# Side-chain changes in a nanobody designed against aminoglycoside phosphotransferase

Target, an aminoglycoside phosphotransferase from Pseudomonadota: MAEWPRGWWPIENLDHRRAFREELEAEVGAGHLLKGMALDAIARRDGSDDYLFAAEDGRVAEVRLTFGNHPERPPWPEAVLYESLEAWRRSRRGDMQN

Starting nanobody binder, numbered sequentially along the chain: QVQLVESGGGLVQAGGSLRLSCGASGTTFSFRYAGWYRQASGKQRELVASIFSSGNILYADSVKGRFTISRDNAKNTVYLQMNSLKPEDTAVYYCKASSRRLGGPYSYWGQGTQVTVSS

Predicted starting complex, target first:
Amino acid sequence: MAEWPRGWWPIENLDHRRAFREELEAEVGAGHLLKGMALDAIARRDGSDDYLFAAEDGRVAEVRLTFGNHPERPPWPEAVLYESLEAWRRSRRGDMQN
Amino acid sequence: QVQLVESGGGLVQAGGSLRLSCGASGTTFSFRYAGWYRQASGKQRELVASIFSSGNILYADSVKGRFTISRDNAKNTVYLQMNSLKPEDTAVYYCKASSRRLGGPYSYWGQGTQVTVSS
């Protein structure tokens, strides 16, 4: 119930997850830190273009999508890679207290 | 400065229809992503429908078959046609759109428009 920080909403619909994953894949160009990673959309932040993506190895990426549907020039899509979902949750500790 | 303006909300009886519109004001604005979200009292905001620049369209399961999102790029306007409305559709509906500005991509939200469906 209180697993998600304030303002974050899980993406449970598989078609929705696929659509955001495909958008991320379209935006990630050569040299991007996420290039080559198989990621799936698991959550979105209300009020922004921020999305959380998960890899099978346990890492997660917080990404600000551009919705351009084409490879982006650095630094876009802006992304922060975390070693785990728990590491990401720790970075959001202030948001979880509400 | 770009602002999104929703219109078309109101009070309607169950089974009725409404058409919401969302347009940009200010300078020239070209939607990349556009979507409709709704927030019922006491609940989190949920995605209702969205249309990607790729042409992909998503709907929430609860509205699939009843609601249709569309866009008119020449008018920089996105629409939500809501048919067969139910009391459960009562919410504030927000338009969201993303676009590119100097300094990178940005998303915008409208102020919301109330939709109330009476039984």

All structures and effects on binding described here came from computation, and none was measured.

Trial 1. Modelling suggested that, upon Ser54→Ile/Ser98→Gly, the binder lost much of its affinity relative to the starting design, the first incumbent. Ser54 in CDR2 had only grazed the target's Asn69, and Ser98 in CDR3 had brushed the target's Thr66 and Phe67. The variant gave no reliable bound structure. Such light contacts did not explain so large a loss, although glycine may have made CDR3 too flexible.

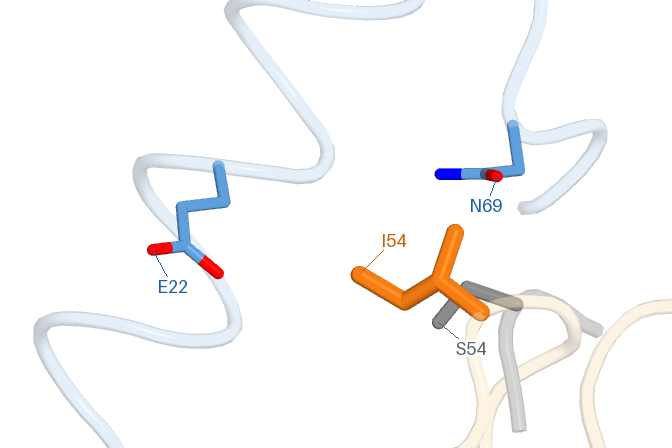
Ser54→Ile near target Glu22 and Asn69, with the old side chain in gray, the new one in orange and target residues in blue. Only one of the repeated predictions is pictured each time, with dashes for its possible hydrogen bonds; the discussion ignores those that don't recur across predictions.

Trial 2. With Phe52→Leu/Pro105→Leu in place, the binder was predicted to hold the target more loosely. Phe52 in CDR2 had rested against target helix residues Ala19, Phe20 and Glu23 and loop residue Phe67, while Pro105 in CDR3 had lain against target Thr66 and Trp76. The variant could not be placed with confidence. Both sites stayed hydrophobic, suggesting that ring shape or rigidity mattered at one or both.

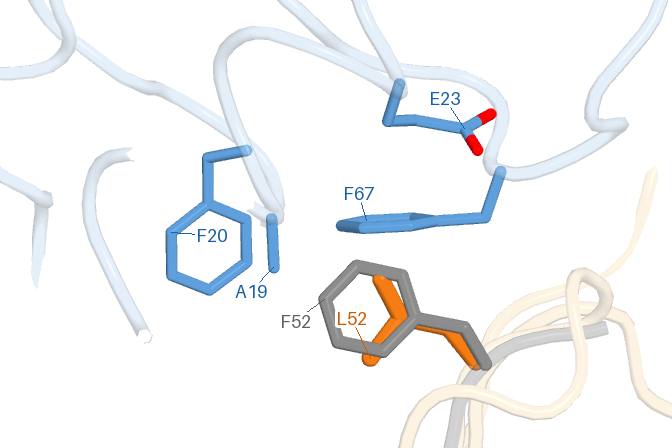
Phe52→Leu with target Ala19, Phe20, Glu23 and Phe67.

Trial 3. For Leu58→Tyr/Arg100→Gly, the prediction was much looser binding. Leu58 in CDR2 had fitted against His16, Ala19 and Phe20 of the target helix, and Arg100 in CDR3 had formed a salt bridge with target Glu72. No dependable complex emerged. Tyrosine may have crowded the helix, and glycine could not supply the charge pair, but the two effects could not be separated.

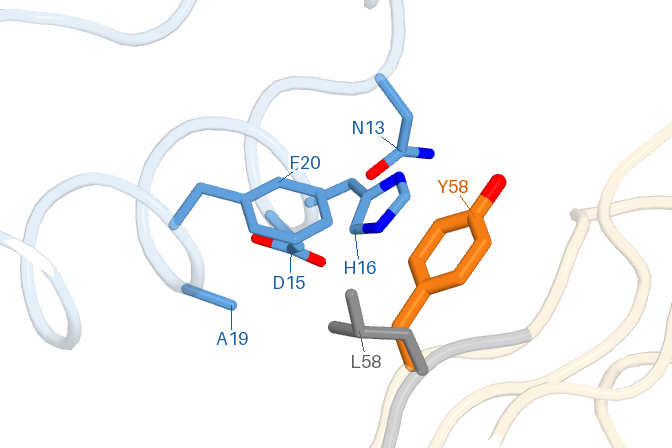
Leu58→Tyr with target Asn13, Asp15, His16, Ala19 and Phe20.

Trial 4. The Phe52→Met/Ser54→Arg variant, modelled with the target, appeared to be a weaker binder. It exchanged the aromatic ring that met target Phe20 and Phe67 for a flexible chain, and put a long, positive side chain where serine had skimmed target Asn69. Its binding geometry was uncertain. Lost aromatic packing was a plausible cause, though the arginine could also have contributed.

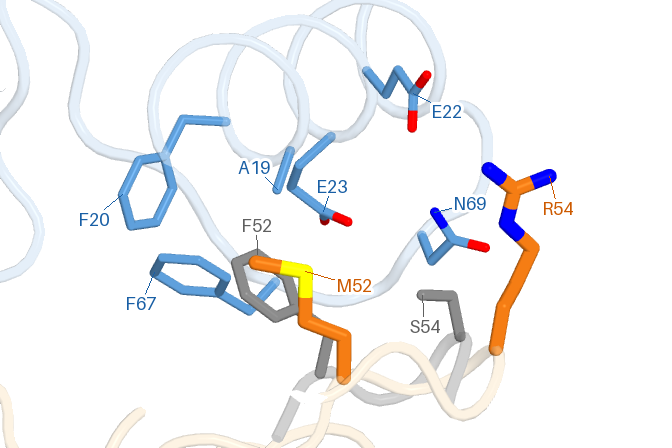
Phe52→Met/Ser54→Arg with target Ala19, Phe20, Glu22, Glu23, Phe67 and Asn69.

Trial 5. Tyr33→Ile/Phe52→Asp in the binder was expected to lower affinity sharply. Tyr33 in CDR1 and Phe52 had both leaned on target Phe67, so that residue lost two aromatic partners at once. The new contacts could not be established. Aspartate probably suited position 52 poorly, since it would bring a negative charge to a largely hydrophobic patch beside target Glu23.

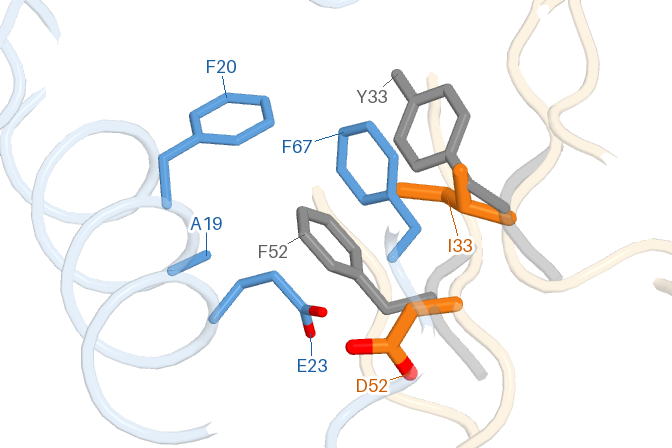
Tyr33→Ile/Phe52→Asp, laid onto the earlier design's pose, with target Ala19, Phe20, Glu23 and Phe67.

Trial 6. The computed result of Ser107→Lys was poorer binding. Ser107 in CDR3 had made only glancing contact with target Asp49. Lysine might in principle have paired with that acid, but the variant yielded no trustworthy pose. Because this change was made alone, it suggested that a long, positive side chain was hard to accommodate here.

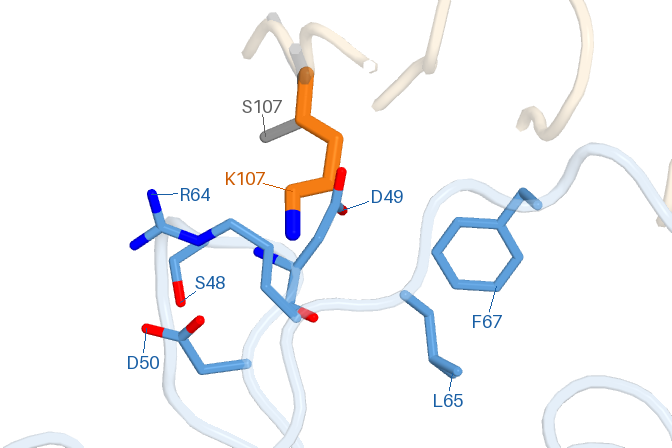
Ser107→Lys, laid onto the earlier design's pose, with target Ser48, Asp49, Asp50, Arg64, Leu65 and Phe67.

Trial 7. Modelling suggested that, upon Tyr33→Phe, the binder retained about the same affinity. Phenylalanine lay against target Phe67 as tyrosine had, so the hydroxyl group seemed to contribute little at this CDR1 position. Removing it brought no advantage, and the incumbent kept its tyrosine.

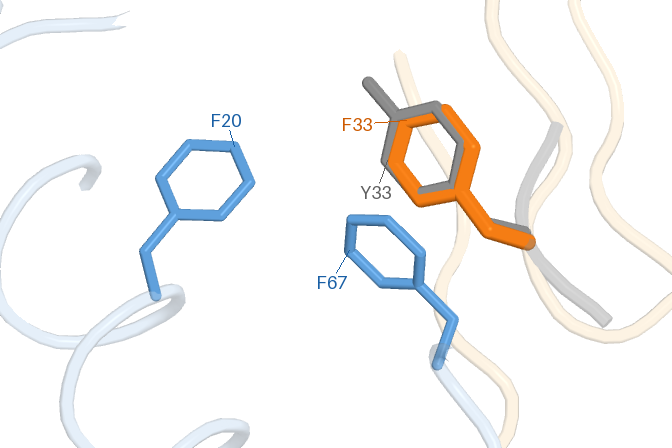
Tyr33→Phe with target Phe20 and Phe67.

Trial 8. With Tyr59→Trp in place, the binder was predicted to bind much as before. The backbone of Tyr59 in CDR2 had formed a hydrogen bond to target His16, whereas tryptophan only brushed that residue. Elsewhere, binder Arg32 gained a hydrogen bond to target Thr66, which may have offset the loss. The starting design remained the incumbent.

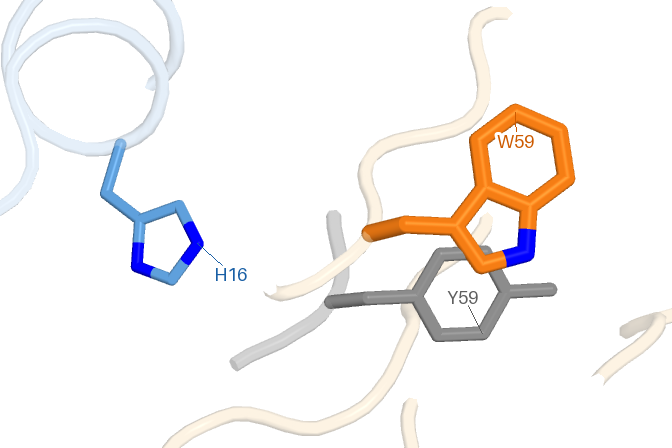
Tyr59→Trp with target His16.

Trial 9. For Asn56→Thr/Gly104→Lys, the prediction was much tighter binding, and the variant became the incumbent. In CDR2, position 56 merely traded a faint contact with target Glu22 for one with Ala19. In CDR3, Lys104 settled against target Trp76, which glycine had hardly reached, and binder Ser98 gained packing against target Phe67. A lysine's hydrocarbon stem can cover part of an indole ring, offering a plausible explanation, but neither change was tested alone.

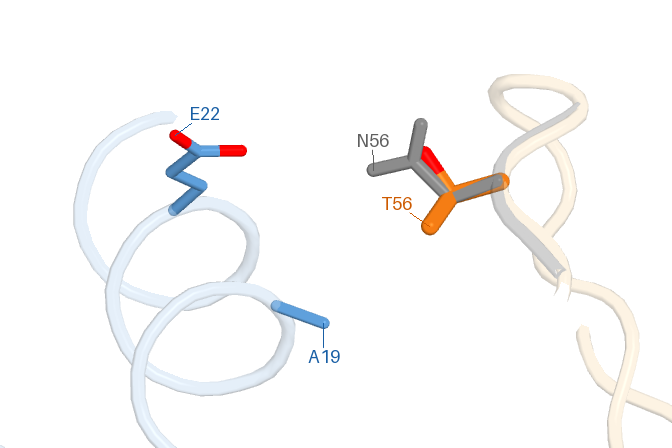
Asn56→Thr with target Ala19 and Glu22.

Trial 10. The Lys96→Gly variant, modelled in the complex, appeared to bind more weakly than the new incumbent. Lys96 in CDR3 had made a salt bridge with target Asp49 and a hydrogen bond to the backbone of target Ser48; glycine kept no lasting contact. Among other shifts, binder Tyr33 reached target Phe20, while binder Phe52 parted from target Glu23. The lysine therefore seemed to anchor the binder to this acidic loop.

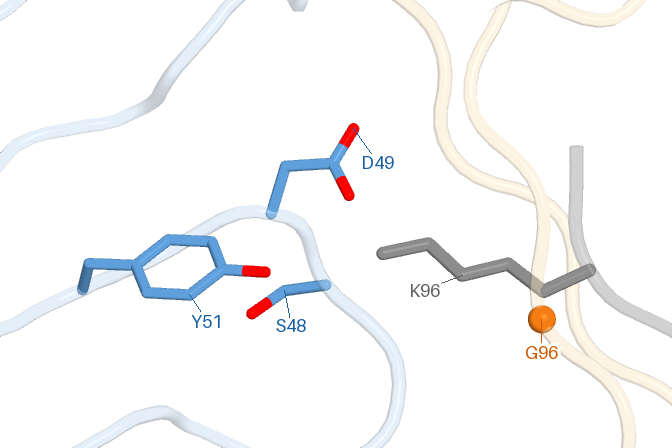
Lys96→Gly with target Ser48, Asp49 and Tyr51.

Trial 11. Ser107→Arg in the binder was expected to lower affinity. Arginine touched far more of the target than serine had, forming a salt bridge with Asp49, a hydrogen bond to the Leu65 backbone and packing against Arg64 and Thr66. However, its charge lay close to that of target Arg64. Binder Arg45 also lost its salt bridge to target Asp46, and binder Ser53 its hydrogen bond to the target Phe67 backbone. Repulsion and rearrangement may have outweighed the gains, consistent with the result for lysine here.

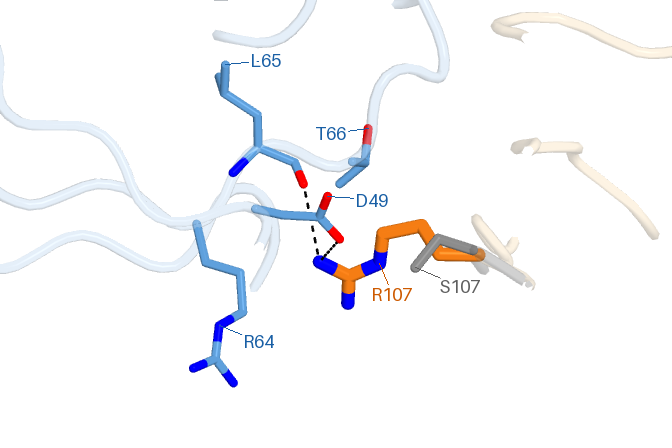
Ser107→Arg, with the old binder laid onto the new pose, beside target Asp49, Arg64, Leu65 and Thr66.

Trial 12. The computed result of Ser54→Ala/Gly103→Ser was poorer binding. Before and after the changes, binder position 54 only grazed target Asn69, and position 103 only grazed target Trp76. The contacts thus did not explain the loss. An effect on the shape of CDR2 or CDR3 was possible, as glycine permits backbone angles that serine disfavors.

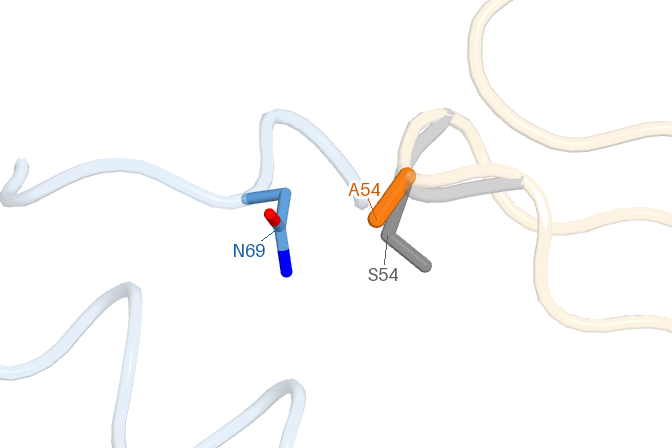
Ser54→Ala with target Asn69.

Trial 13. Modelling suggested that, upon Ser53→Gln, the binder's affinity stayed roughly level. Ser53 in CDR2 had formed a hydrogen bond to the backbone of target Phe67. Glutamine gave this up and lay loosely along target Phe67, Gly68 and Asn69, implying that the bond was dispensable. The incumbent was unchanged.

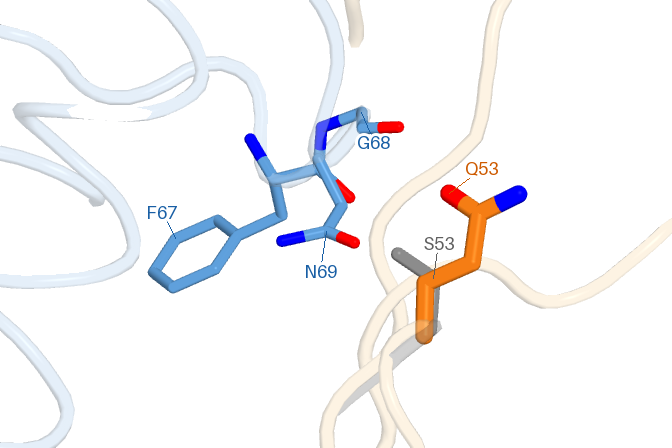
Ser53→Gln with target Phe67, Gly68 and Asn69.

Trial 14. With Ser98→Gly/Arg100→Gly in place, the binder was predicted to hold the target far more loosely. In the incumbent, Ser98 had rested on target Phe67 and Arg100 had paired with target Glu72; the variant had no well-defined binding mode. Two glycines removed those side chains and probably loosened CDR3. Each change had accompanied a large predicted loss before, in trials 1 and 3 respectively, but neither was isolated.

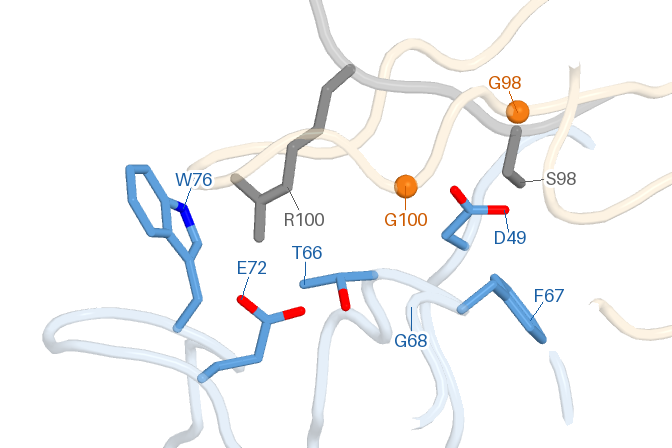
Ser98→Gly/Arg100→Gly, laid onto the earlier design's pose, with target Asp49, Thr66, Phe67, Gly68, Glu72 and Trp76.

Trial 15. For Ser53→Lys, the prediction was tighter binding, and the change was carried into the incumbent. In place of serine's hydrogen bond to the target Phe67 backbone, lysine bonded to the backbone of target Gly68 and lay against Gly68 and Asn69. Binder Arg32 also gained a hydrogen bond to the target Thr66 backbone. Since glutamine had only skimmed this loop without benefit, lysine's longer reach or its charge may have made the difference.

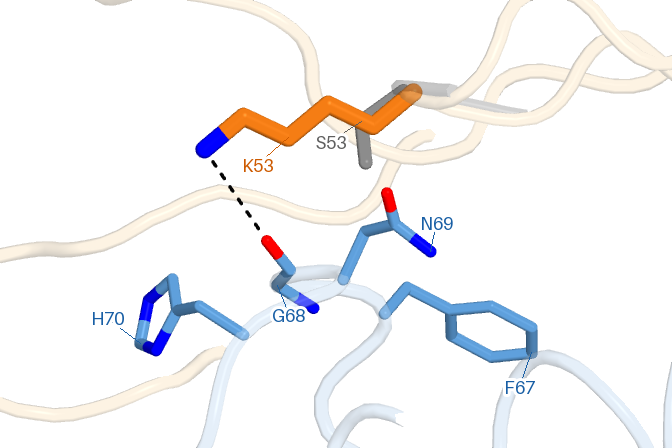
Ser53→Lys with target Phe67, Gly68, Asn69 and His70.

Trial 16. The Tyr33→Glu variant, modelled in the complex, appeared to be a stronger binder and became the incumbent. Tyrosine had by then contacted target Phe20 and Phe67; glutamate kept only the Phe67 packing and sat near the like-charged target Asp49. Binder Trp109 gained a hydrogen bond to the target Gly47 backbone, but the losses included the bond from binder Lys53 to target Gly68. These contacts did not readily account for the improvement.

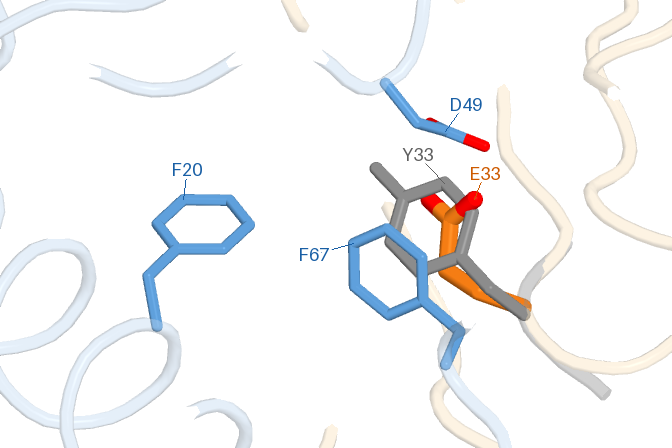
Tyr33→Glu with target Phe20, Asp49 and Phe67.

Trial 17. Arg32→Gln/Leu102→Arg in the binder was expected to leave affinity essentially intact. In CDR1, glutamine preserved the packing against target Phe67 but lost arginine's contact with target Gly68 and its hydrogen bond to the Thr66 backbone. Position 102 in CDR3 made no persistent contact with either side chain. Binder Arg100 newly met target Thr66, perhaps in compensation. Neither change was kept.

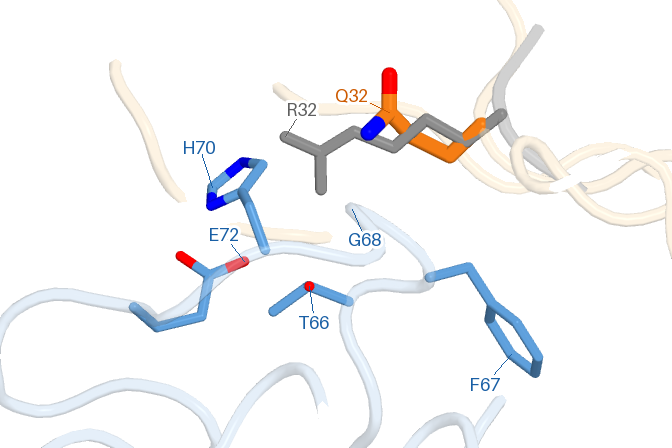
Arg32→Gln with target Thr66, Phe67, Gly68, His70 and Glu72.

Trial 18. The computed result of Pro105→Lys was much poorer binding, so the incumbent stood. Proline had nestled against target Thr66 and Trp76, whereas lysine left both and formed a salt bridge with target Asp49. Binder Ser98 meanwhile lost its hydrogen bond to that aspartate. The new charge pair apparently could not replace proline's compact packing, or perhaps its restraint on the CDR3 backbone.

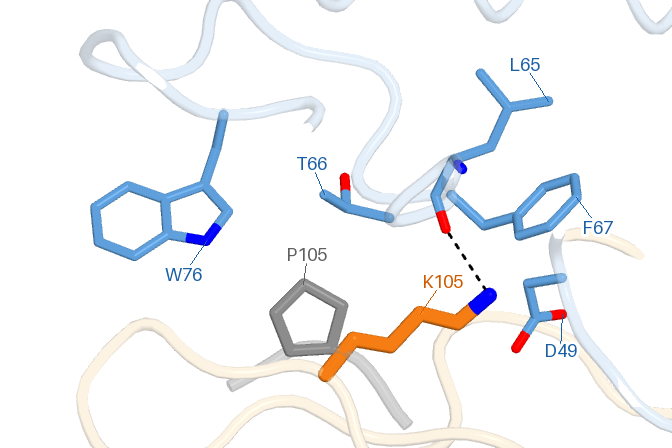
Pro105→Lys with target Asp49, Leu65, Thr66, Phe67 and Trp76.

The best design overall carried Tyr33→Glu/Ser53→Lys/Asn56→Thr/Gly104→Lys. Its interface was modelled with confidence, and it was predicted to bind far better than the starting design.

Final binder sequence: QVQLVESGGGLVQAGGSLRLSCGASGTTFSFREAGWYRQASGKQRELVASIFKSGTILYADSVKGRFTISRDNAKNTVYLQMNSLKPEDTAVYYCKASSRRLGKPYSYWGQGTQVTVSS

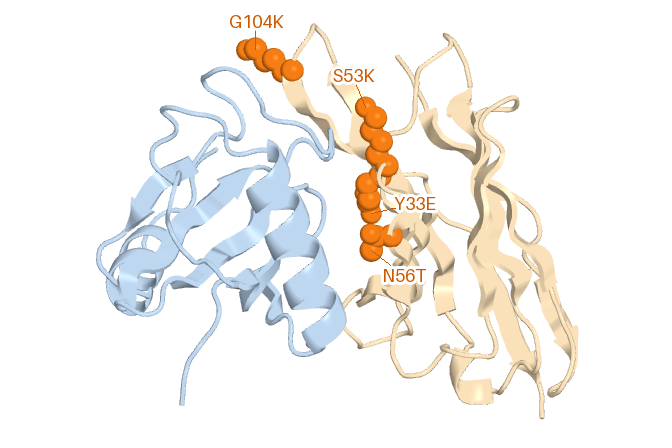
The whole final complex, with the target in pale blue, the binder in pale orange and the side chains that differ from the start as orange spheres.

Overall, the predictions favored a binder that surrounded target Phe67, using positions 32, 33, 52 and 98, and covered the adjacent helix with aromatic Phe52 and aliphatic Leu58. Single changes gave the clearest support to a positive Lys96 facing target Asp49 and a compact Pro105 against target Thr66 and Trp76. Support for Phe52, Leu58, Ser98 and Arg100 came only from paired changes. Framework residues Tyr37, Arg45 and Trp109 met target Arg44, Asp46 and Gly47, respectively, but were never varied.

Predicted gains came from lysine at binder position 53, along the target's Gly68 loop, and from Thr56 together with Lys104, which reached target Trp76 when introduced. Position 33 needed no aromatic ring and favored glutamate for unclear reasons, while positions 32, 59 and 102 tolerated the replacements tried.

The predictions disfavored long, positive side chains at binder positions 105 and 107, even when these paired with target Asp49. They also went against every variant that replaced binder Phe52 or Ser54, or that put glycine at CDR3 position 96, 98 or 100.